A nanobody against a bacterial plasmid stabilization protein

The target is a plasmid stabilization protein from an unclassified member of the Betaproteobacteria; the sequence shown may be one domain of it. The binder is a nanobody, a single antibody domain that meets its target through three loops, CDR1, CDR2 and CDR3. Residues are numbered sequentially along each chain, not by an antibody scheme.

Target sequence: MQIVYRRAAEGEFYEAAVRYEDRSLGLGRRFIAEVDASLQRALEHPAIYAELYRGIRGVSVRGFPYTVYFRAERDRLVVMAVFHDKRDPKVWQGRA

Starting nanobody sequence: QVQLQESGGGLVQAGGSLRLSCAKSGRTFIIVIMGWFRQAPGKEREFVAAINWYKGGTNYADSVKGRFTILRDKGMNTAYLQMNSLEPEDTAVYYCAATTNFALSPGDYDFWGQGTQVTVSS

Structure prediction before any mutation:
């Protein structure tokens, strides 16, 4: 099973990583690593993550106030959004 | 894992040009920097060029400035090295590399291709 990013999700993920790196050297790289680790856990057992909206599930990013929203498809895990926990959920729901 | 595949190497006469490609495939992590390195026989691997995948900022080794250009096409998931005014000293195996590090410096790349041979004859 592969991980695939929607363009909007990839863009906001990179932008968040840049902001963390600007705050502290190496923090953006750590954020990237933690998002990847969260997705690897979801890839192994996607169904254990609760369905939140129209097939979209969420996994929290350890150590960061972010959630990765994904849809499990037959042969891939599609990343729909990489959102700060305080952000309006209607925005990623509109990507369903 | 991220996989990198170089292509476009070959034999060219001095003063000629080549364009190398590096296709990025497989499970997609966010890659921040793409780079090119080269290694001539009996020598250490050396930095050639790097580009920030998203912002497009670049860095070049002094030995190639003005002659080589690194480019990327995000839609094609491909980085390029345009090599002009080639000299015999440019003969080497050229490697594509990628990293999640944010620095355009020549250190610490996480992923490497298998390399493509460039031979510049007199």

The structures and binding effects described here are all computed; none is measured, and whether any of these designs really binds is unknown.

In its modelled pose, the starting design sits mainly on helices of the target. In CDR1, binder R27 lies against target I3, F29 against target D36, and I30 against target E10 and F13. In CDR2, binder Y54 rests on target Y14 and E10 and hydrogen-bonds to E10, N52 hydrogen-bonds to target Y14, and K55 lies along Y14. In CDR3, binder F102 is surrounded by target A17, V18, E21, G28 and I32, T100 touches target I32, and D110 forms a salt bridge with target R29. This design is the first template; each mutant below is compared with the template of the moment.

The first mutant carries one mutation in CDR1, I30->L. It is predicted to be helpful, and it becomes the template. The old isoleucine touches target E10 and F13; the new leucine touches F13, Y14 and I32. Both side chains are greasy and equal in size, so the gain may come from leucine's different shape, which places it among more nonpolar neighbors.

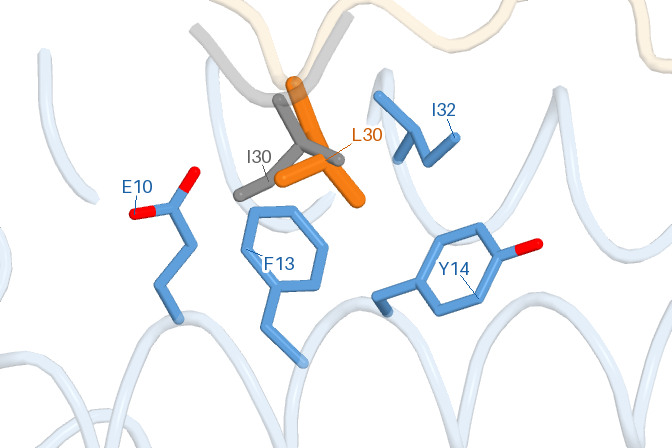
Close-up of I30->L near target E10, F13, Y14 and I32, with the old side chain gray, the new one orange and the target's residues blue. The close-ups each come from a single predicted structure, whose polar contacts are dashed; the text counts only contacts that most of the models share.

The next mutant combines T28->V and F29->L in CDR1 with N52->D and Y54->T in CDR2. Together they are predicted to be strongly harmful, so the template stays. Binder V28 now meets target Y5, L29 keeps F29's contact with D36, D52 hydrogen-bonds to Y14, and R27 gains a salt bridge with D36. T54 still touches Y14 but loses Y54's hydrogen bond to E10. The loss of the large tyrosine may weigh most, but four simultaneous mutations cannot show that.

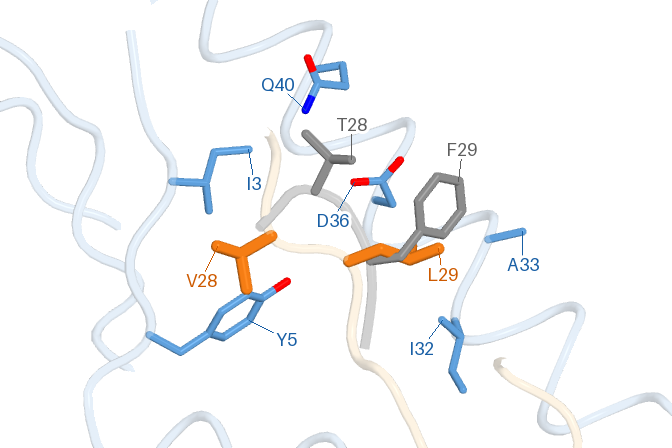
Close-up of T28->V and F29->L near target I3, Y5, I32, A33, D36 and Q40.

Now Y54->K is tried alone in CDR2. This mutation is predicted to be strongly harmful, and the template is kept. Y54 lies on target Y14 and hydrogen-bonds to E10; K54 keeps only the contact with Y14. The whole binder also shifts: R27 pairs with target D36, while F29 leaves D36, T100 leaves I32 and F102 leaves G28. A flexible, charged chain is probably a poor stand-in for an aromatic ring here.

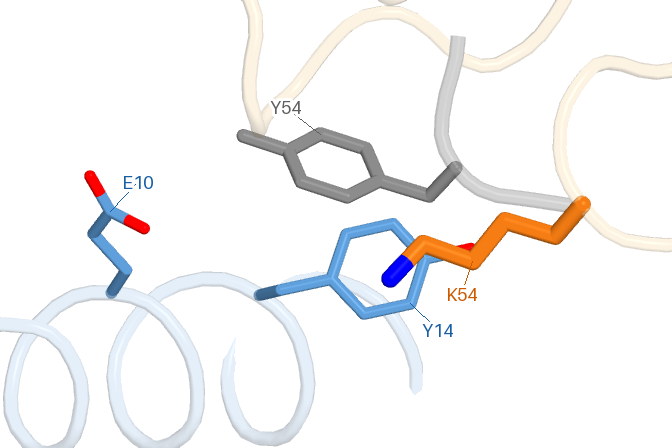
Close-up of Y54->K near target E10 and Y14.

The same position then receives threonine, Y54->T. Again the prediction is strongly harmful, and the template does not change. T54 still reaches target Y14 but has no hydrogen bond to E10. Two new salt bridges appear, from binder K55 to target E15 and from binder K74 to target E10, yet they do not rescue the mutant. Threonine is small and has no ring, which is the likelier problem, though the ring and the hydrogen bond disappear together here.

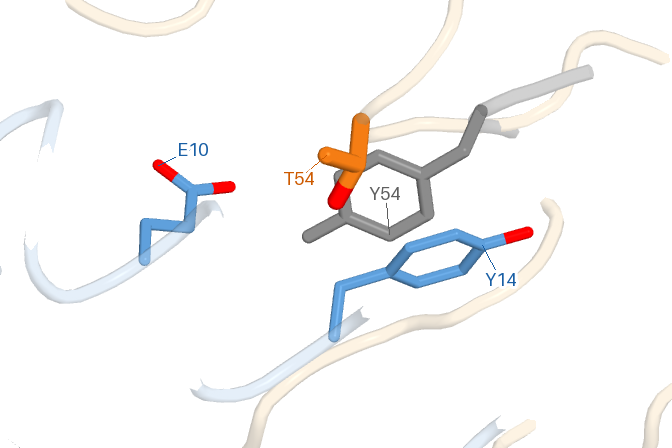
Close-up of Y54->T near target E10 and Y14.

Back in CDR1, the following mutant carries V32->I. It is predicted to be helpful and becomes the new template. The valine only grazes target I32, whereas the isoleucine rests on both Y14 and I32. The larger greasy side chain probably covers more nonpolar surface. Binder R27 also forms a salt bridge with target D36, but that same bridge appears in two of the strongly harmful mutants above, so it is not enough by itself.

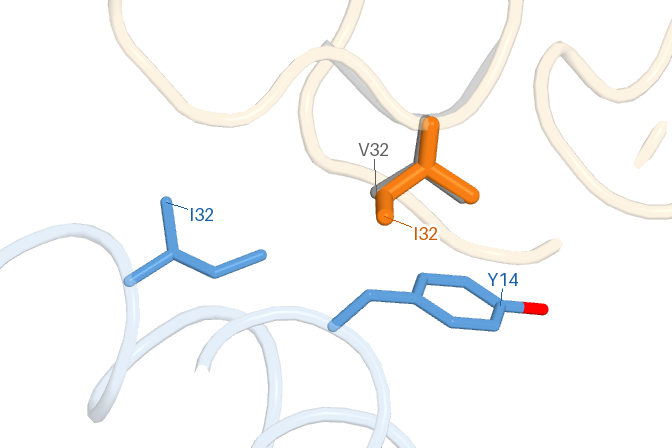
Close-up of V32->I near target Y14 and I32.

Four mutations come together next: L30->Y in CDR1, N52->R and Y54->F in CDR2, and N101->D in CDR3. The combination is predicted to be strongly harmful, and the template remains. L30 sits among target F13, Y14 and I32; Y30 turns up against I32 and D36 instead. R52 finds no lasting partner, F54 keeps Y54's neighbors without the hydrogen bond, and D101 loses most of N101's contact with R29, including a hydrogen bond. The bulkier Y30 may be displaced from the leucine's site, but the blame cannot be divided.

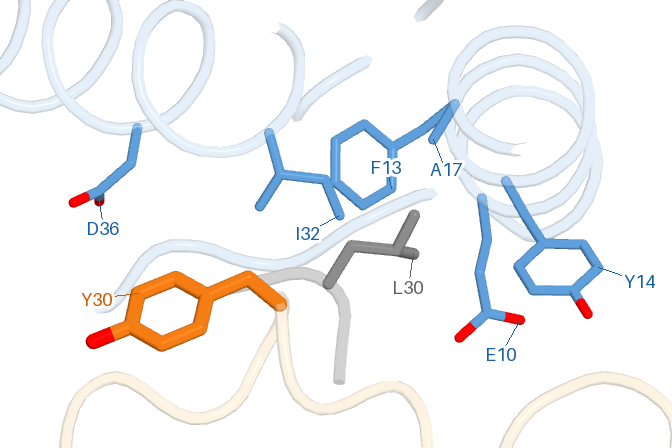
Close-up of L30->Y near target E10, F13, Y14, A17, I32 and D36.

G57->S adds a small polar side chain in CDR2. This mutation is predicted to be harmless, and the template is retained. Neither G57 nor S57 makes a lasting contact with the target, which fits the lack of effect. The only change noted is that binder R27 no longer leans on target Q40.

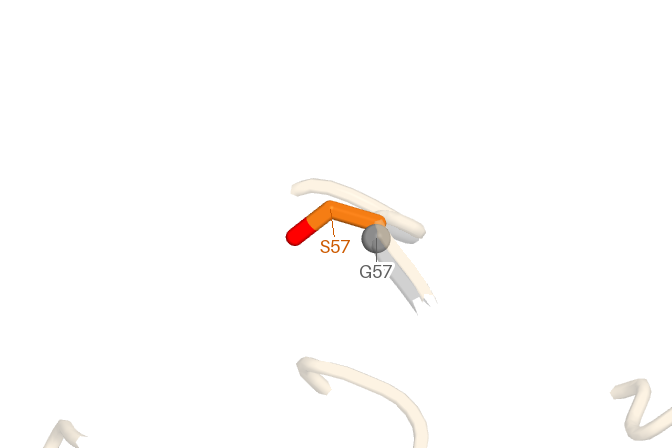
Close-up of G57->S, with no target residue close enough to be drawn.

In CDR3, D110->T replaces an acidic side chain with a neutral one. It is predicted to be harmful, though less severely than the changes at position 54, and the template stands. D110 forms a salt bridge with target R29; T110 makes no steady contact. The bridge between binder R27 and target D36 is lost as well. The missing charge pairing is a plausible cause.

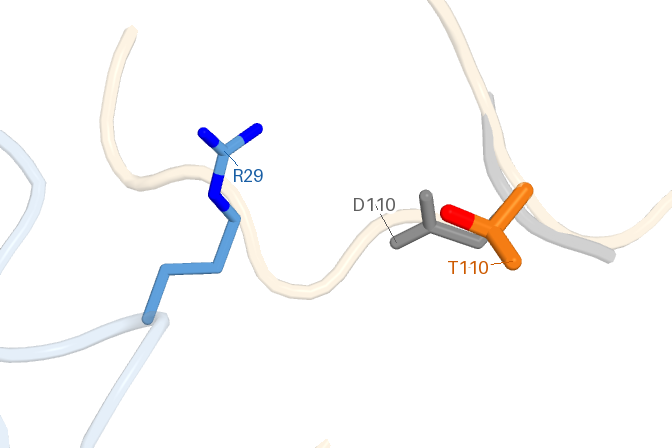
Close-up of D110->T near target R29.

Another mutant joins I32->D in CDR1, Y54->H in CDR2, and F102->I and D110->S in CDR3. It is predicted to be strongly harmful, leaving the template as it was. The model cannot place this mutant reliably, so its new contacts cannot be read. In the template, I32 rests on target Y14 and I32, Y54 on E10 and Y14, F102 among A17, V18, E21, G28 and I32, and D110 pairs with R29. Putting a charge in place of the greasy I32 is one likely fault among several.

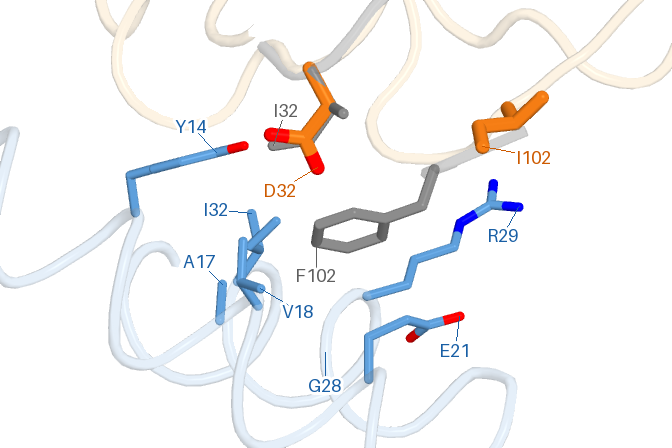
Close-up of I32->D and F102->I, laid onto the earlier design's pose, near target Y14, A17, V18, E21, G28, R29 and I32.

L30->N tests a polar side chain in CDR1. The prediction is strongly harmful, and the template carries on. L30 touches target F13, Y14 and I32; N30 touches I32 and D36. Binder Y54 loses its hydrogen bond to E10, while T100 and N101 lose contacts with I32 and R29. New polar links, from N52 to Y14 and K74 to E10, do not make up for this. A polar amide probably suits this largely nonpolar site poorly.

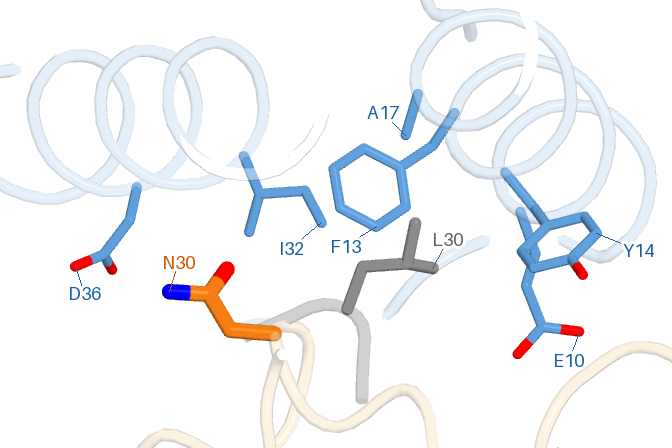
Close-up of L30->N near target E10, F13, Y14, A17, I32 and D36.

The following mutant has F29->I in CDR1 and A103->L, P106->S and G107->T in CDR3. As a set they are predicted to be helpful, and this mutant becomes the template. F29 touches target D36; I29 touches both D36 and I32. L103 just brushes target L25, S106 and T107 make no steady contact, and N101 moves off R29. The added greasy contact at position 29 may contribute, but no mutant isolates it, so the credit stays shared.

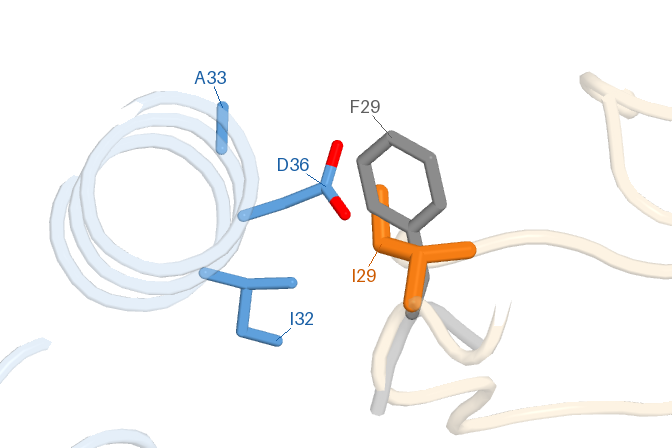
Close-up of F29->I near target I32, A33 and D36.

R27->S and T28->F in CDR1 are next combined with N101->Y and D110->Q in CDR3. Overall the set is predicted to be harmless, and the template is unchanged. Two salt bridges vanish, R27 to target D36 and D110 to target R29. In exchange, F28 lies against target Y5, E10 and F13, Y101 lies on R29, and S27 hydrogen-bonds to the backbone of I3. The new aromatic contacts may offset the lost charge pairs, although the separate effects remain hidden.

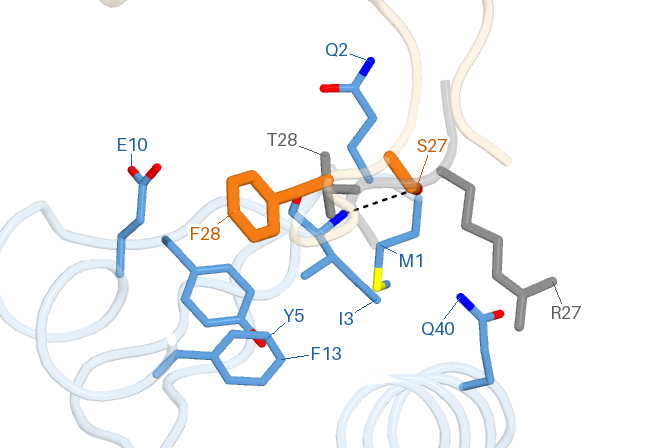
Close-up of R27->S and T28->F near target M1, Q2, I3, Y5, E10, F13 and Q40.

One more combination pairs G26->T and I32->V in CDR1 with F102->L and D110->V in CDR3. It is predicted to be strongly harmful, and the template holds. V32 keeps target Y14 but loses I32. L102 retains all of F102's neighbors and adds R29. V110 cannot form D110's salt bridge with R29, though binder D108 now does. Smaller side chains at 32 and 102 may fill the site less well, but the contacts do not settle which mutation matters.

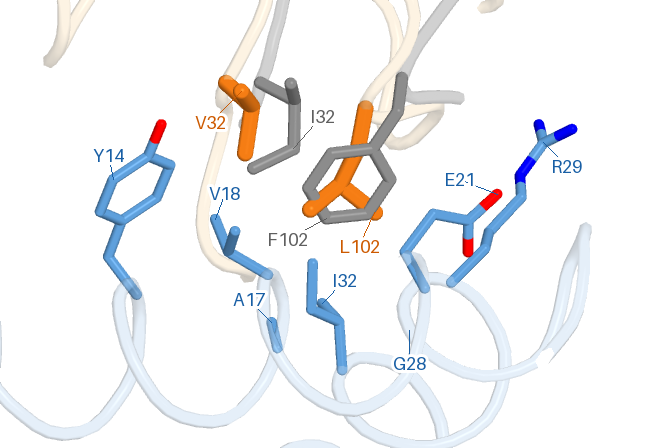
Close-up of I32->V and F102->L near target Y14, A17, V18, E21, G28, R29 and I32.

Position 30 is revisited with L30->S. This mutation is predicted to be strongly harmful, so the template is kept. L30 touches target F13, Y14 and I32, while S30 only skims I32. Binder I29 also loses I32 and D36, and Y54 loses its hydrogen bond to E10. Serine is small and polar, and probably leaves the greasy site unfilled.

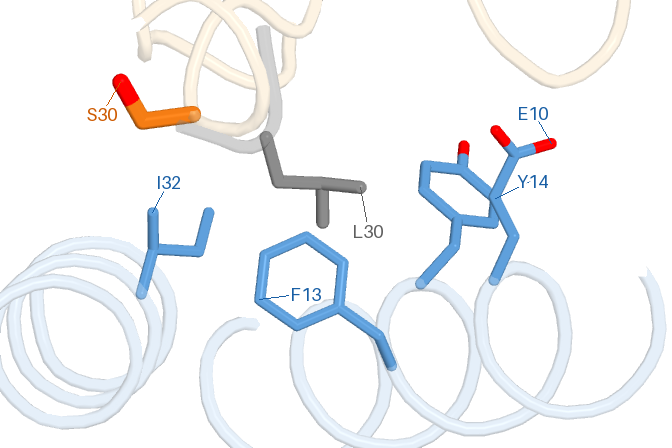
Close-up of L30->S near target E10, F13, Y14 and I32.

Y54->F removes only the hydroxyl group from the CDR2 tyrosine. It is predicted to be harmless, and the template stays in place. The hydrogen bond to target E10 goes, but F54 still rests on E10 and Y14. This suggests that the aromatic ring matters more than the hydrogen bond, in keeping with the poor results for lysine and threonine.

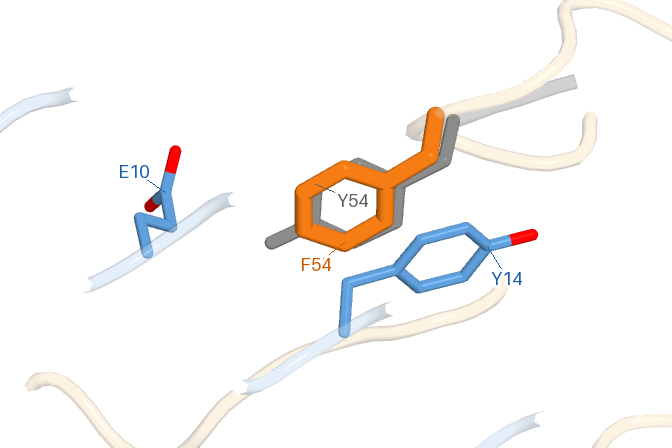
Close-up of Y54->F near target E10 and Y14.

I29->L, L30->F and I32->F in CDR1 are now joined by Y54->T in CDR2. The set is predicted to be strongly harmful, and the template survives. No reliable placement emerges, so the new contacts are unknown. The template's side chains at these positions cover target F13, Y14, I32 and D36, and Y54 also reaches E10. Y54->T is strongly harmful alone on an earlier template and may account for much of the loss; the CDR1 mutations cannot be judged separately.

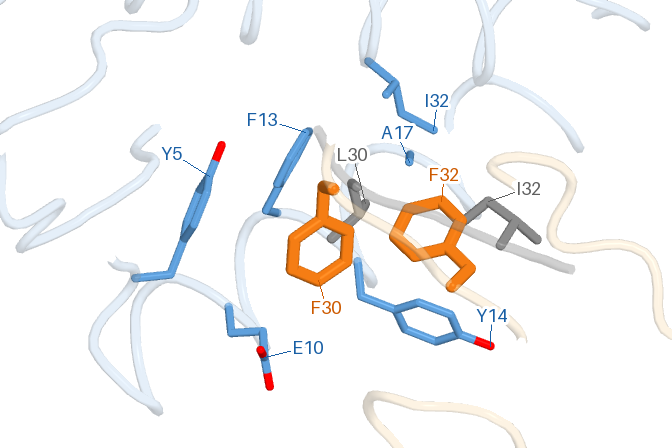
Close-up of L30->F and I32->F near target Y5, E10, F13, Y14, A17 and I32.

In CDR3, F102->W exchanges one aromatic side chain for a larger one. It is predicted to be strongly harmful, and the template is not replaced. W102 touches the same target residues as F102: A17, V18, E21, G28 and I32. The contacts therefore do not explain the result; tryptophan's extra bulk may simply fit badly.

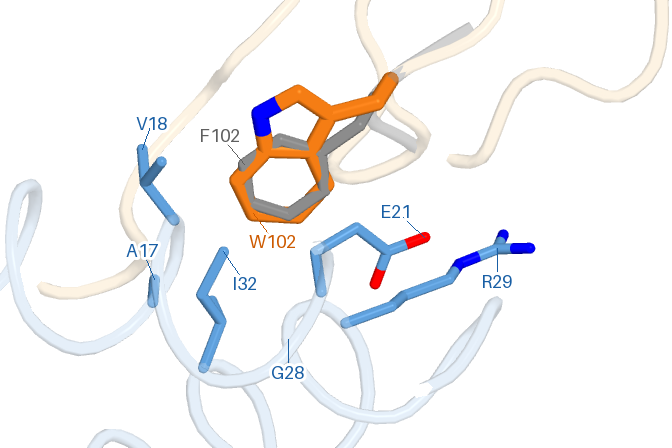
Close-up of F102->W near target A17, V18, E21, G28, R29 and I32.

The best design overall is thus the template set by the mutant with F29->I, A103->L, P106->S and G107->T, which also carries I30->L and V32->I. It is predicted to be far better than the starting design, with a confidently modelled interface.

Best nanobody sequence: QVQLQESGGGLVQAGGSLRLSCAKSGRTILIIIMGWFRQAPGKEREFVAAINWYKGGTNYADSVKGRFTILRDKGMNTAYLQMNSLEPEDTAVYYCAATTNFLLSSTDYDFWGQGTQVTVSS

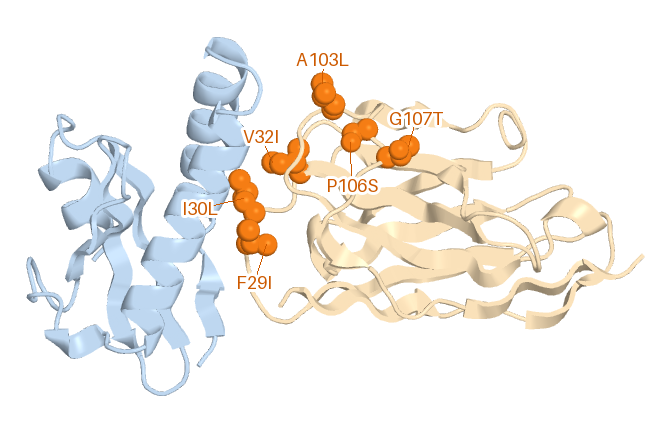
The whole final complex, with the target pale blue, the binder pale orange, and the side chains that differ from the start shown as orange spheres.

What this target wants, according to the predictions, is a greasy CDR1 set against its helices, an aromatic ring on either side, and a few well-placed charges. At position 30 they favor leucine, beside target F13, Y14 and I32; asparagine and serine are each strongly harmful there. At position 32 they favor isoleucine over valine. Isoleucine at 29 belongs to a helpful set, but its own share is unknown.

At position 54 the predictions favor an aromatic ring against target Y14 and E10. Tyrosine and phenylalanine do equally well, while lysine and threonine fail. At position 102 they favor phenylalanine: tryptophan is strongly harmful alone, and isoleucine and leucine appear only in failed combinations.

An acid at position 110, facing target R29, is favored over threonine, yet glutamine is tolerated within one harmless set, so the salt bridge may be replaceable. The bridge from R27 to target D36 looks useful at most, since it also occurs in harmful mutants. Likewise, a new bridge from K74 to target E10 accompanies several failures and rescues none. The predictions therefore favor keeping the greasy and aromatic core intact before adding charges, and avoiding polar side chains at 30, loss of the ring at 54 and extra bulk at 102.